The target is mouse macrophage mannose receptor 1 (C-type lectin domain).

Target sequence: YAGHCYRIHREEKKIQKYALQACRKEGGDLASIHSIEEFDFIFSQLGYEPNDELWIGLNDIKIQMYFEWSDGTPVTFTKWLPGEPSHENNRQEDCVVMKGKDGYWADRACEQPLGYICK

Starting binder sequence: GKSRRERRRDIREAVAVQNENVAYFLRYVRREIRKGDRTLPKKERRALRRKFKGMKKEVARKHKAHVAVARAV

This is the structural model for those sequences.
Amino acid sequence: YAGHCYRIHREEKKIQKYALQACRKEGGDLASIHSIEEFDFIFSQLGYEPNDELWIGLNDIKIQMYFEWSDGTPVTFTKWLPGEPSHENNRQEDCVVMKGKDGYWADRACEQPLGYICK
Amino acid sequence: GKSRRERRRDIREAVAVQNENVAYFLRYVRREIRKGDRTLPKKERRALRRKFKGMKKEVARKHKAHVAVARAV
């Protein structure tokens, strides 16, 4: 989409730090998502599945509750699940996944081994 | 491609999302300071305020840069 190559990695689960490193070794980063059109492409045409739980590049690791993309691009679009981000339930949930039947976003502990999306 | 009016709308929407991103952070800071005022010793309350002052400065710098990038398109 828009000259980018995207890849879902659901077989080899990684904690967010290692998922990011794996994407960077491919010459990319964890996916950033900047429009509903980009979201729809990932959700509808990339092979996303309702049981997936996949790291994306959004995180508040450096500054709690200030979300940023790991690739340094501005946060110009979000698709949070209703009630997310949840800062009161677990302050250790600094990383963001795309999950569920609708592919909406939720925060998770960065040390969970999960699938991931490279861009 | 997109019209000039459509591009201006897209920029406004992108800036609005970035503004809300900062608003989430500022709301969180206010809550944590109120909690600390009720639960922490005086020395720790001051340390908490210093920590957030630094974080707010960094967020403001990032926000300014990101808004400028959004408007450059």

All complexes described here are computer models, and the binding outcomes drawn from them are predictions, not measurements.

Problem: The starting binder is the first working design. How does changing its Tyr24 to Met, in helix 1, affect predicted affinity?

Solution: Predicted affinity rises. Tyr24 only grazes the target's Met65, whereas methionine rests against the target's Phe67 and Pro85. A slimmer, nonpolar side chain may suit this hydrophobic patch better than tyrosine does. Met24 is carried forward.

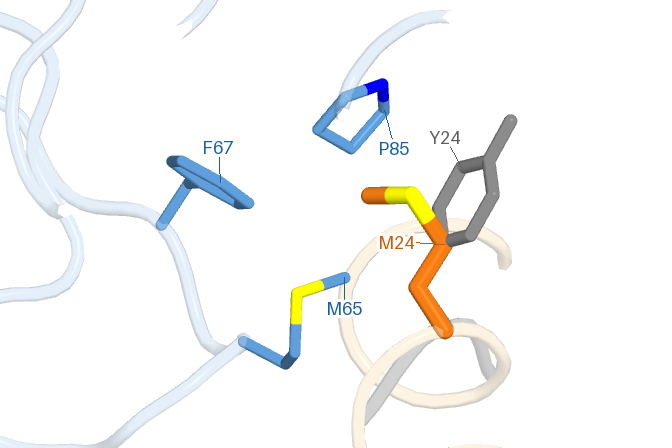
Tyr24 to Met, with the old side chain gray, the new one orange, and target Met65, Phe67 and Pro85 blue. The close-ups each come from a single predicted structure, whose polar contacts are dashed; a bond that most other predictions lack is treated as absent in the text.

Problem: What follows from changing Tyr28 to Met, one turn along helix 1?

Solution: The modelled interaction is about as strong as before. Either side chain lies against target Gln64 and Met65, suggesting that the ring is dispensable, although binder Phe25 loses touch with Met65. The working design keeps Tyr28.

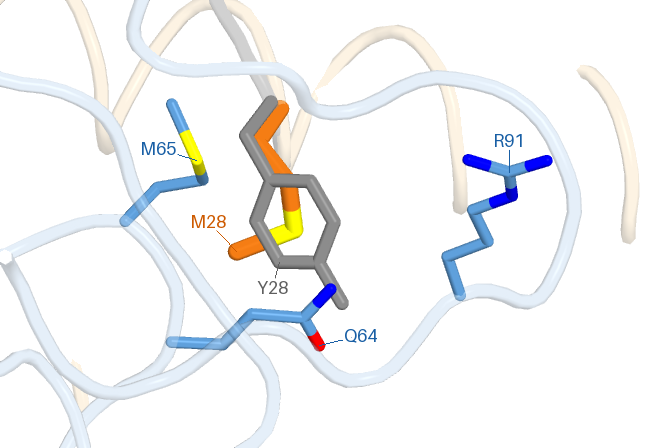
Tyr28 to Met, shown with target Gln64, Met65 and Arg91.

Problem: A variant combines Met55 to Glu and Ala70 to Ile, both in helix 2. How does it compare?

Solution: It comes out far ahead in the prediction and becomes the working design. Position 55 touches target Ile63 before and after. Ala70 has no steady partner, but isoleucine reaches target Pro74 and Thr76. Meanwhile, binder Asn21 trades target Tyr66 for Val75, and binder Lys62 leaves Ile63. Extra nonpolar packing by Ile70 is a plausible cause, but neither replacement is tested alone.

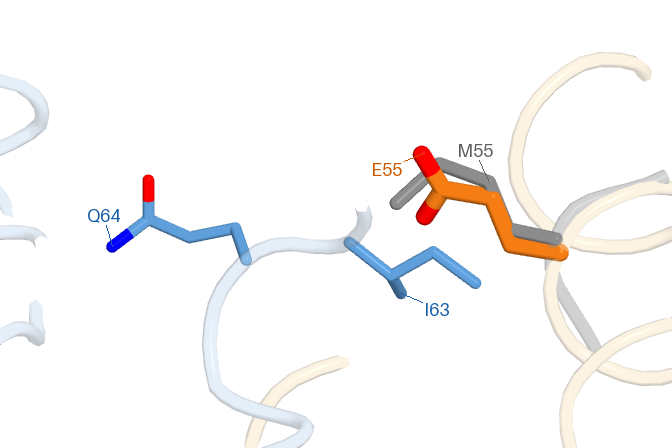
Met55 to Glu, shown with target Ile63 and Gln64.

Problem: What is the effect of Gln18 to Ile in helix 1?

Solution: Predicted affinity hardly moves. Glutamine hydrogen-bonds to target Tyr66 and the backbone of target Val75. Isoleucine cannot make these bonds and leans on target Thr76 instead, which may offset their loss. Gln18 stays.

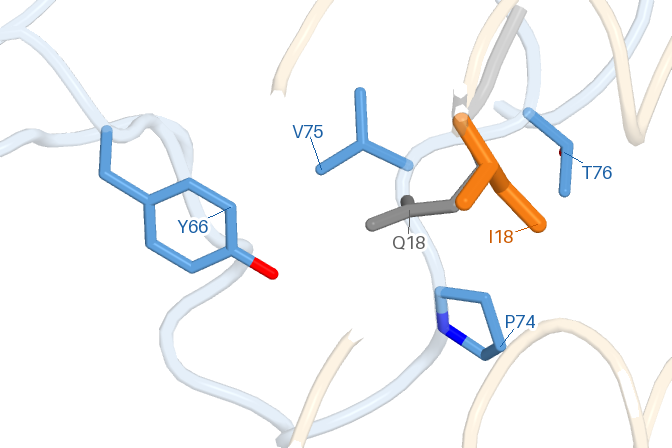
Gln18 to Ile, with target Tyr66, Pro74, Val75 and Thr76.

Problem: Glu58 to Arg reverses a charge on helix 2. What happens?

Solution: The variant is roughly level in the prediction and is set aside. Both residues touch target Ile63, presumably through their hydrocarbon portions, so the sign of the charge seems unimportant.

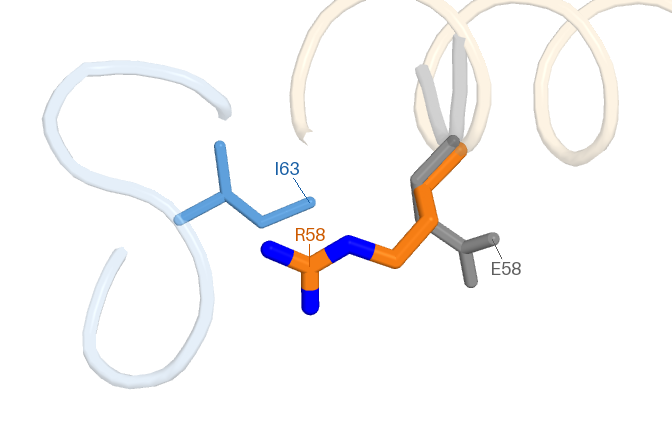
Glu58 to Arg, beside target Ile63.

Problem: How does the binder fare with Asn21 to Ser in helix 1 and Glu58 to Pro in helix 2?

Solution: The modelled interaction gets weaker, so neither is kept. Asn21 hydrogen-bonds to the backbone of target Phe67 and touches Val75, while the shorter serine only skims target Met65, Tyr66 and Phe67. Pro58 scarcely reaches target Ile63, and proline tends to disrupt helices. Binder Gln18 also loses its bond to Tyr66 while gaining a backbone-to-backbone bond with Val75. Either replacement, or both, could be responsible.

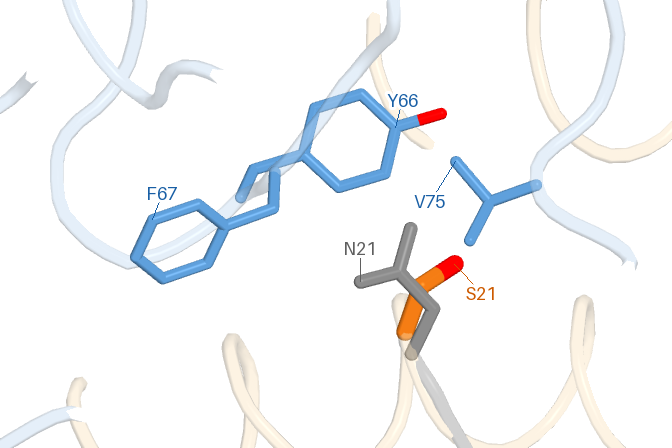
Asn21 to Ser, with target Tyr66, Phe67 and Val75.

Problem: What does Phe25 to Val, in helix 1, do to the prediction?

Solution: Predicted affinity falls. The phenylalanine ring spans target Ile63, Met65 and Tyr66. Valine misses Ile63, and binder Met24 loses contact with Met65. Valine is probably too small to cover this hydrophobic surface, and the working design retains Phe25.

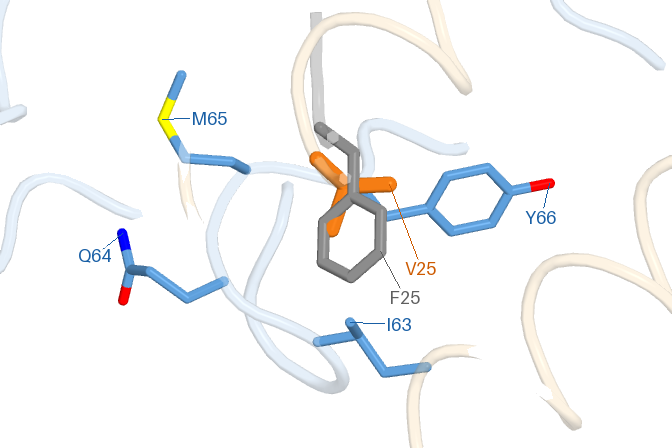
Phe25 to Val, with target Ile63, Gln64, Met65 and Tyr66.

Problem: Where does a variant with Val17 to Gly in helix 1 and Ile70 to Leu in helix 2 stand?

Solution: Its predicted affinity is much the same. Val17 sits against target Val75, Thr76 and Phe77, contacts that largely vanish with glycine. Leucine preserves the packing of position 70 against target Pro74 and Thr76, though binder Val69 leaves Pro74. A new backbone-to-backbone bond from binder Gln18 to Val75 might compensate, but the contacts do not clearly explain the tolerance. Val17 and Ile70 remain.

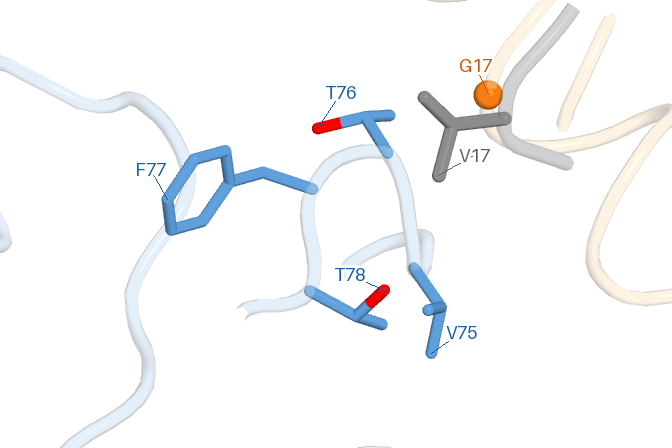
Val17 to Gly, with target Val75, Thr76, Phe77 and Thr78.

Problem: What results from Met24 to Val in helix 1?

Solution: The modelled interaction holds about steady. Methionine lies against target Met65, Phe67 and Pro85, while valine merely brushes Met65. The earlier gain at this position may therefore owe more to removing tyrosine than to methionine's reach. Met24 is retained.

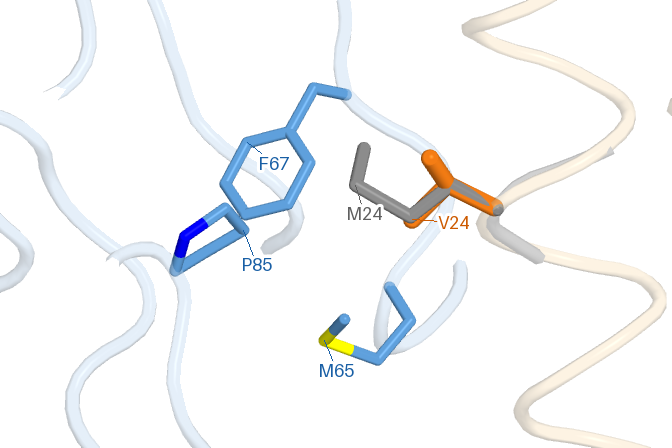
Met24 to Val, with target Met65, Phe67 and Pro85.

Problem: How does the prediction respond to Arg31 to Asn in helix 1?

Solution: Predicted affinity is essentially unchanged. Neither residue makes a lasting contact with the target, which probably explains why losing length and charge matters little. The working design keeps Arg31.

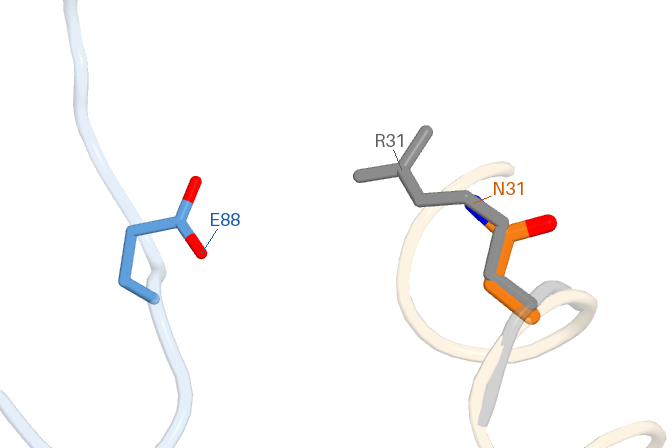
Arg31 to Asn, shown with target Glu88.

Problem: What comes of Val59 to Ile in helix 2?

Solution: The variant comes out about even in the prediction. Both branched, nonpolar side chains nestle against target Ile63 and Tyr66, so the extra carbon seems to fit without benefit. Binder Lys62 loses its contact with Tyr66. Val59 stays.

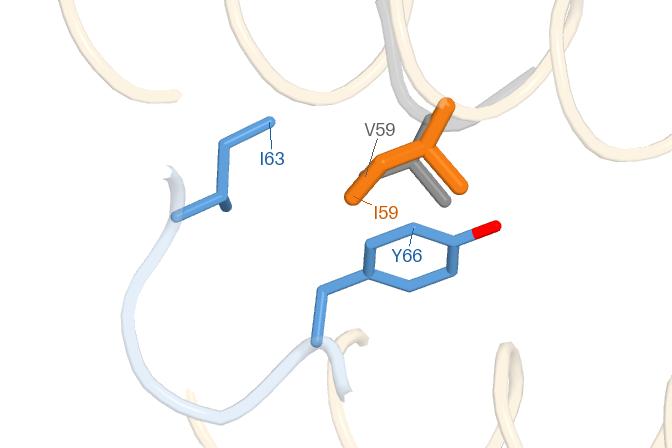
Val59 to Ile, beside target Ile63 and Tyr66.

Problem: What about Val59 to Met at the same site?

Solution: Predicted affinity is lower, and the variant is dropped. Methionine keeps target Tyr66 but loses Ile63. Helix 1 contacts also shift, with binder Gln18 losing its bond to the target's Val75 backbone. A long, unbranched chain may fit less well here than compact valine or isoleucine.

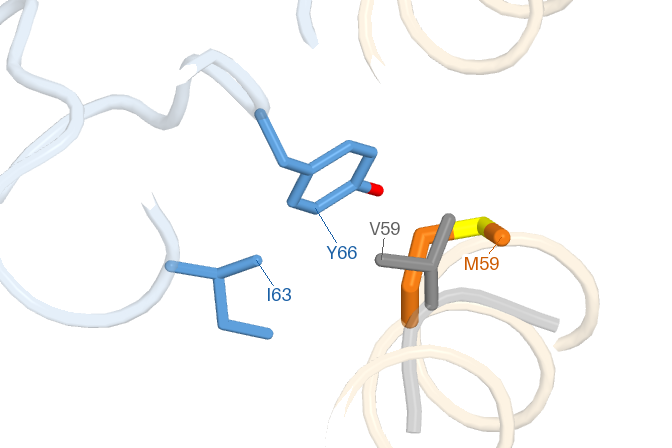
Val59 to Met, beside target Ile63 and Tyr66.

Problem: How does Glu55 to Trp, in helix 2, compare with the working design?

Solution: There is little change in predicted affinity. Tryptophan maintains contact with target Ile63 and adds Gln64, while binder Met24 loses target Met65. That such different side chains perform alike suggests a permissive position. Glu55 is kept.

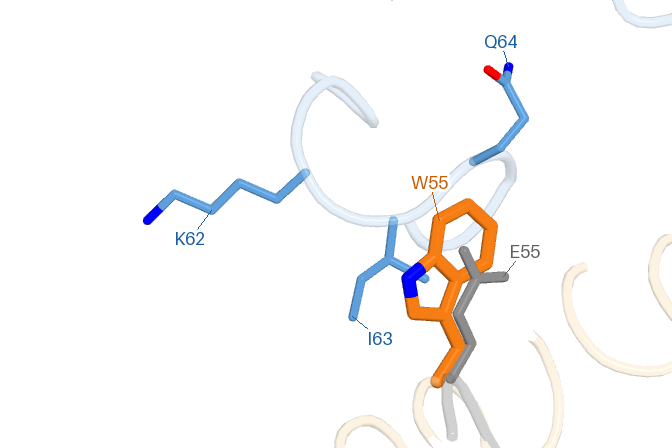
Glu55 to Trp, with the target's Lys62, Ile63 and Gln64.

Problem: A variant pairs Met24 to Ile with Phe25 to Met in helix 1. What is the outcome?

Solution: The modelled interaction is about equally strong, and neither replacement is adopted. Ile24 touches only target Met65, giving up Phe67 and Pro85. Met25 holds target Met65 and Tyr66 but not Ile63. Since Val25 also loses Ile63, that contact alone is unlikely to explain valine's poorer result. Methionine's greater size or better fit to a helix may help, though the pairing leaves this uncertain.

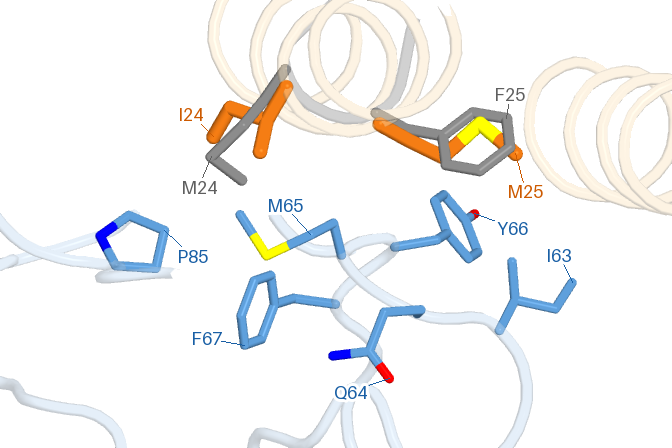
Met24 to Ile and Phe25 to Met, with target Ile63 through Phe67 and Pro85.

Problem: What happens with Asn21 to His in helix 1?

Solution: This variant comes out behind in the prediction. Histidine presses against target Phe67 and Val75 but lacks asparagine's hydrogen bond to the Phe67 backbone. Binder Val17 also loses target Phe77, and binder Gln18 its bond to target Tyr66. The serine variant lacks the same backbone bond, which suggests that it matters. Asn21 remains.

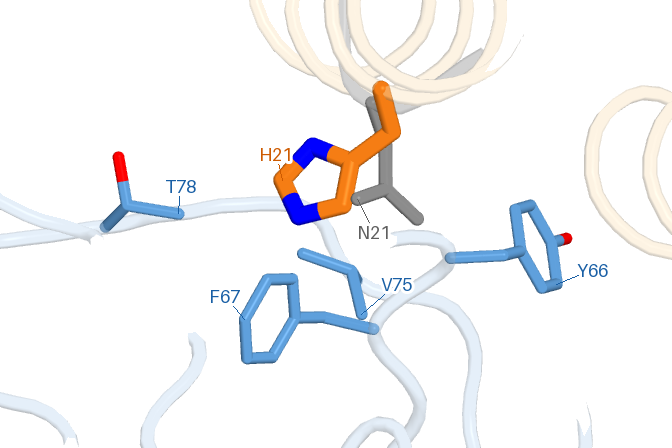
Asn21 to His, with target Tyr66, Phe67, Val75 and Thr78.

Problem: What is the effect of Gln18 to Asn in helix 1?

Solution: Predicted affinity is higher, and Asn18 joins the working design. Asparagine keeps the hydrogen bond to the target's Val75 backbone and drops the one to Tyr66. The contacts alone do not explain the gain, though a shorter amide may sacrifice less flexibility in making the bond.

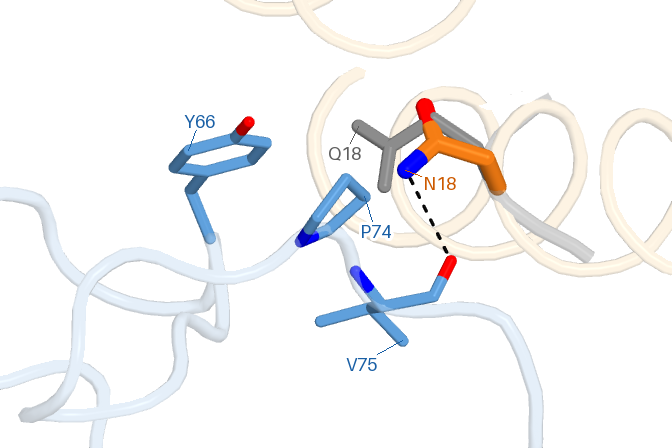
Gln18 to Asn, with target Tyr66, Pro74 and Val75.

The best design of the series carries Gln18 to Asn, Tyr24 to Met, Met55 to Glu and Ala70 to Ile. Its predicted affinity is far higher than that of the starting binder, and its interface is modelled with confidence.

Final binder sequence: GKSRRERRRDIREAVAVNNENVAMFLRYVRREIRKGDRTLPKKERRALRRKFKGEKKEVARKHKAHVAVIRAV

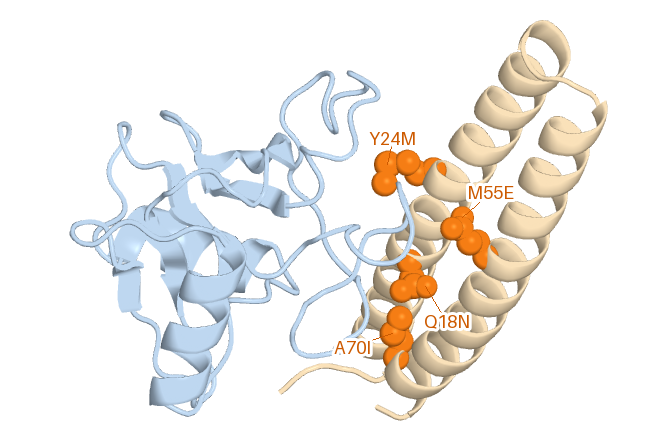
The final complex, with the target pale blue, the binder pale orange, and side chains that differ from the start as orange spheres.

Against this target, the predictions favor helices that cover nonpolar loop surfaces and offer small amides to the loop backbone. Asparagines at binder positions 18 and 21 bond to target Val75 and Phe67, respectively. Around target Ile63, Met65 and Tyr66, the models prefer a sizeable hydrophobic residue such as phenylalanine at binder position 25, valine or isoleucine at 59, and a nonaromatic, nonpolar residue at 24. Binder Lys62 adds a salt bridge to target Glu68, though no variant tests it. Isoleucine or leucine at binder position 70 covers target Pro74 and Thr76 and appears useful, on evidence from paired replacements only.

Binder positions 28, 31 and 55 tolerate the alternatives tried, and 58 accepts either charge. The predictions argue against histidine at 21, tyrosine at 24, valine at 25, methionine at 59, and serine at 21 combined with proline at 58.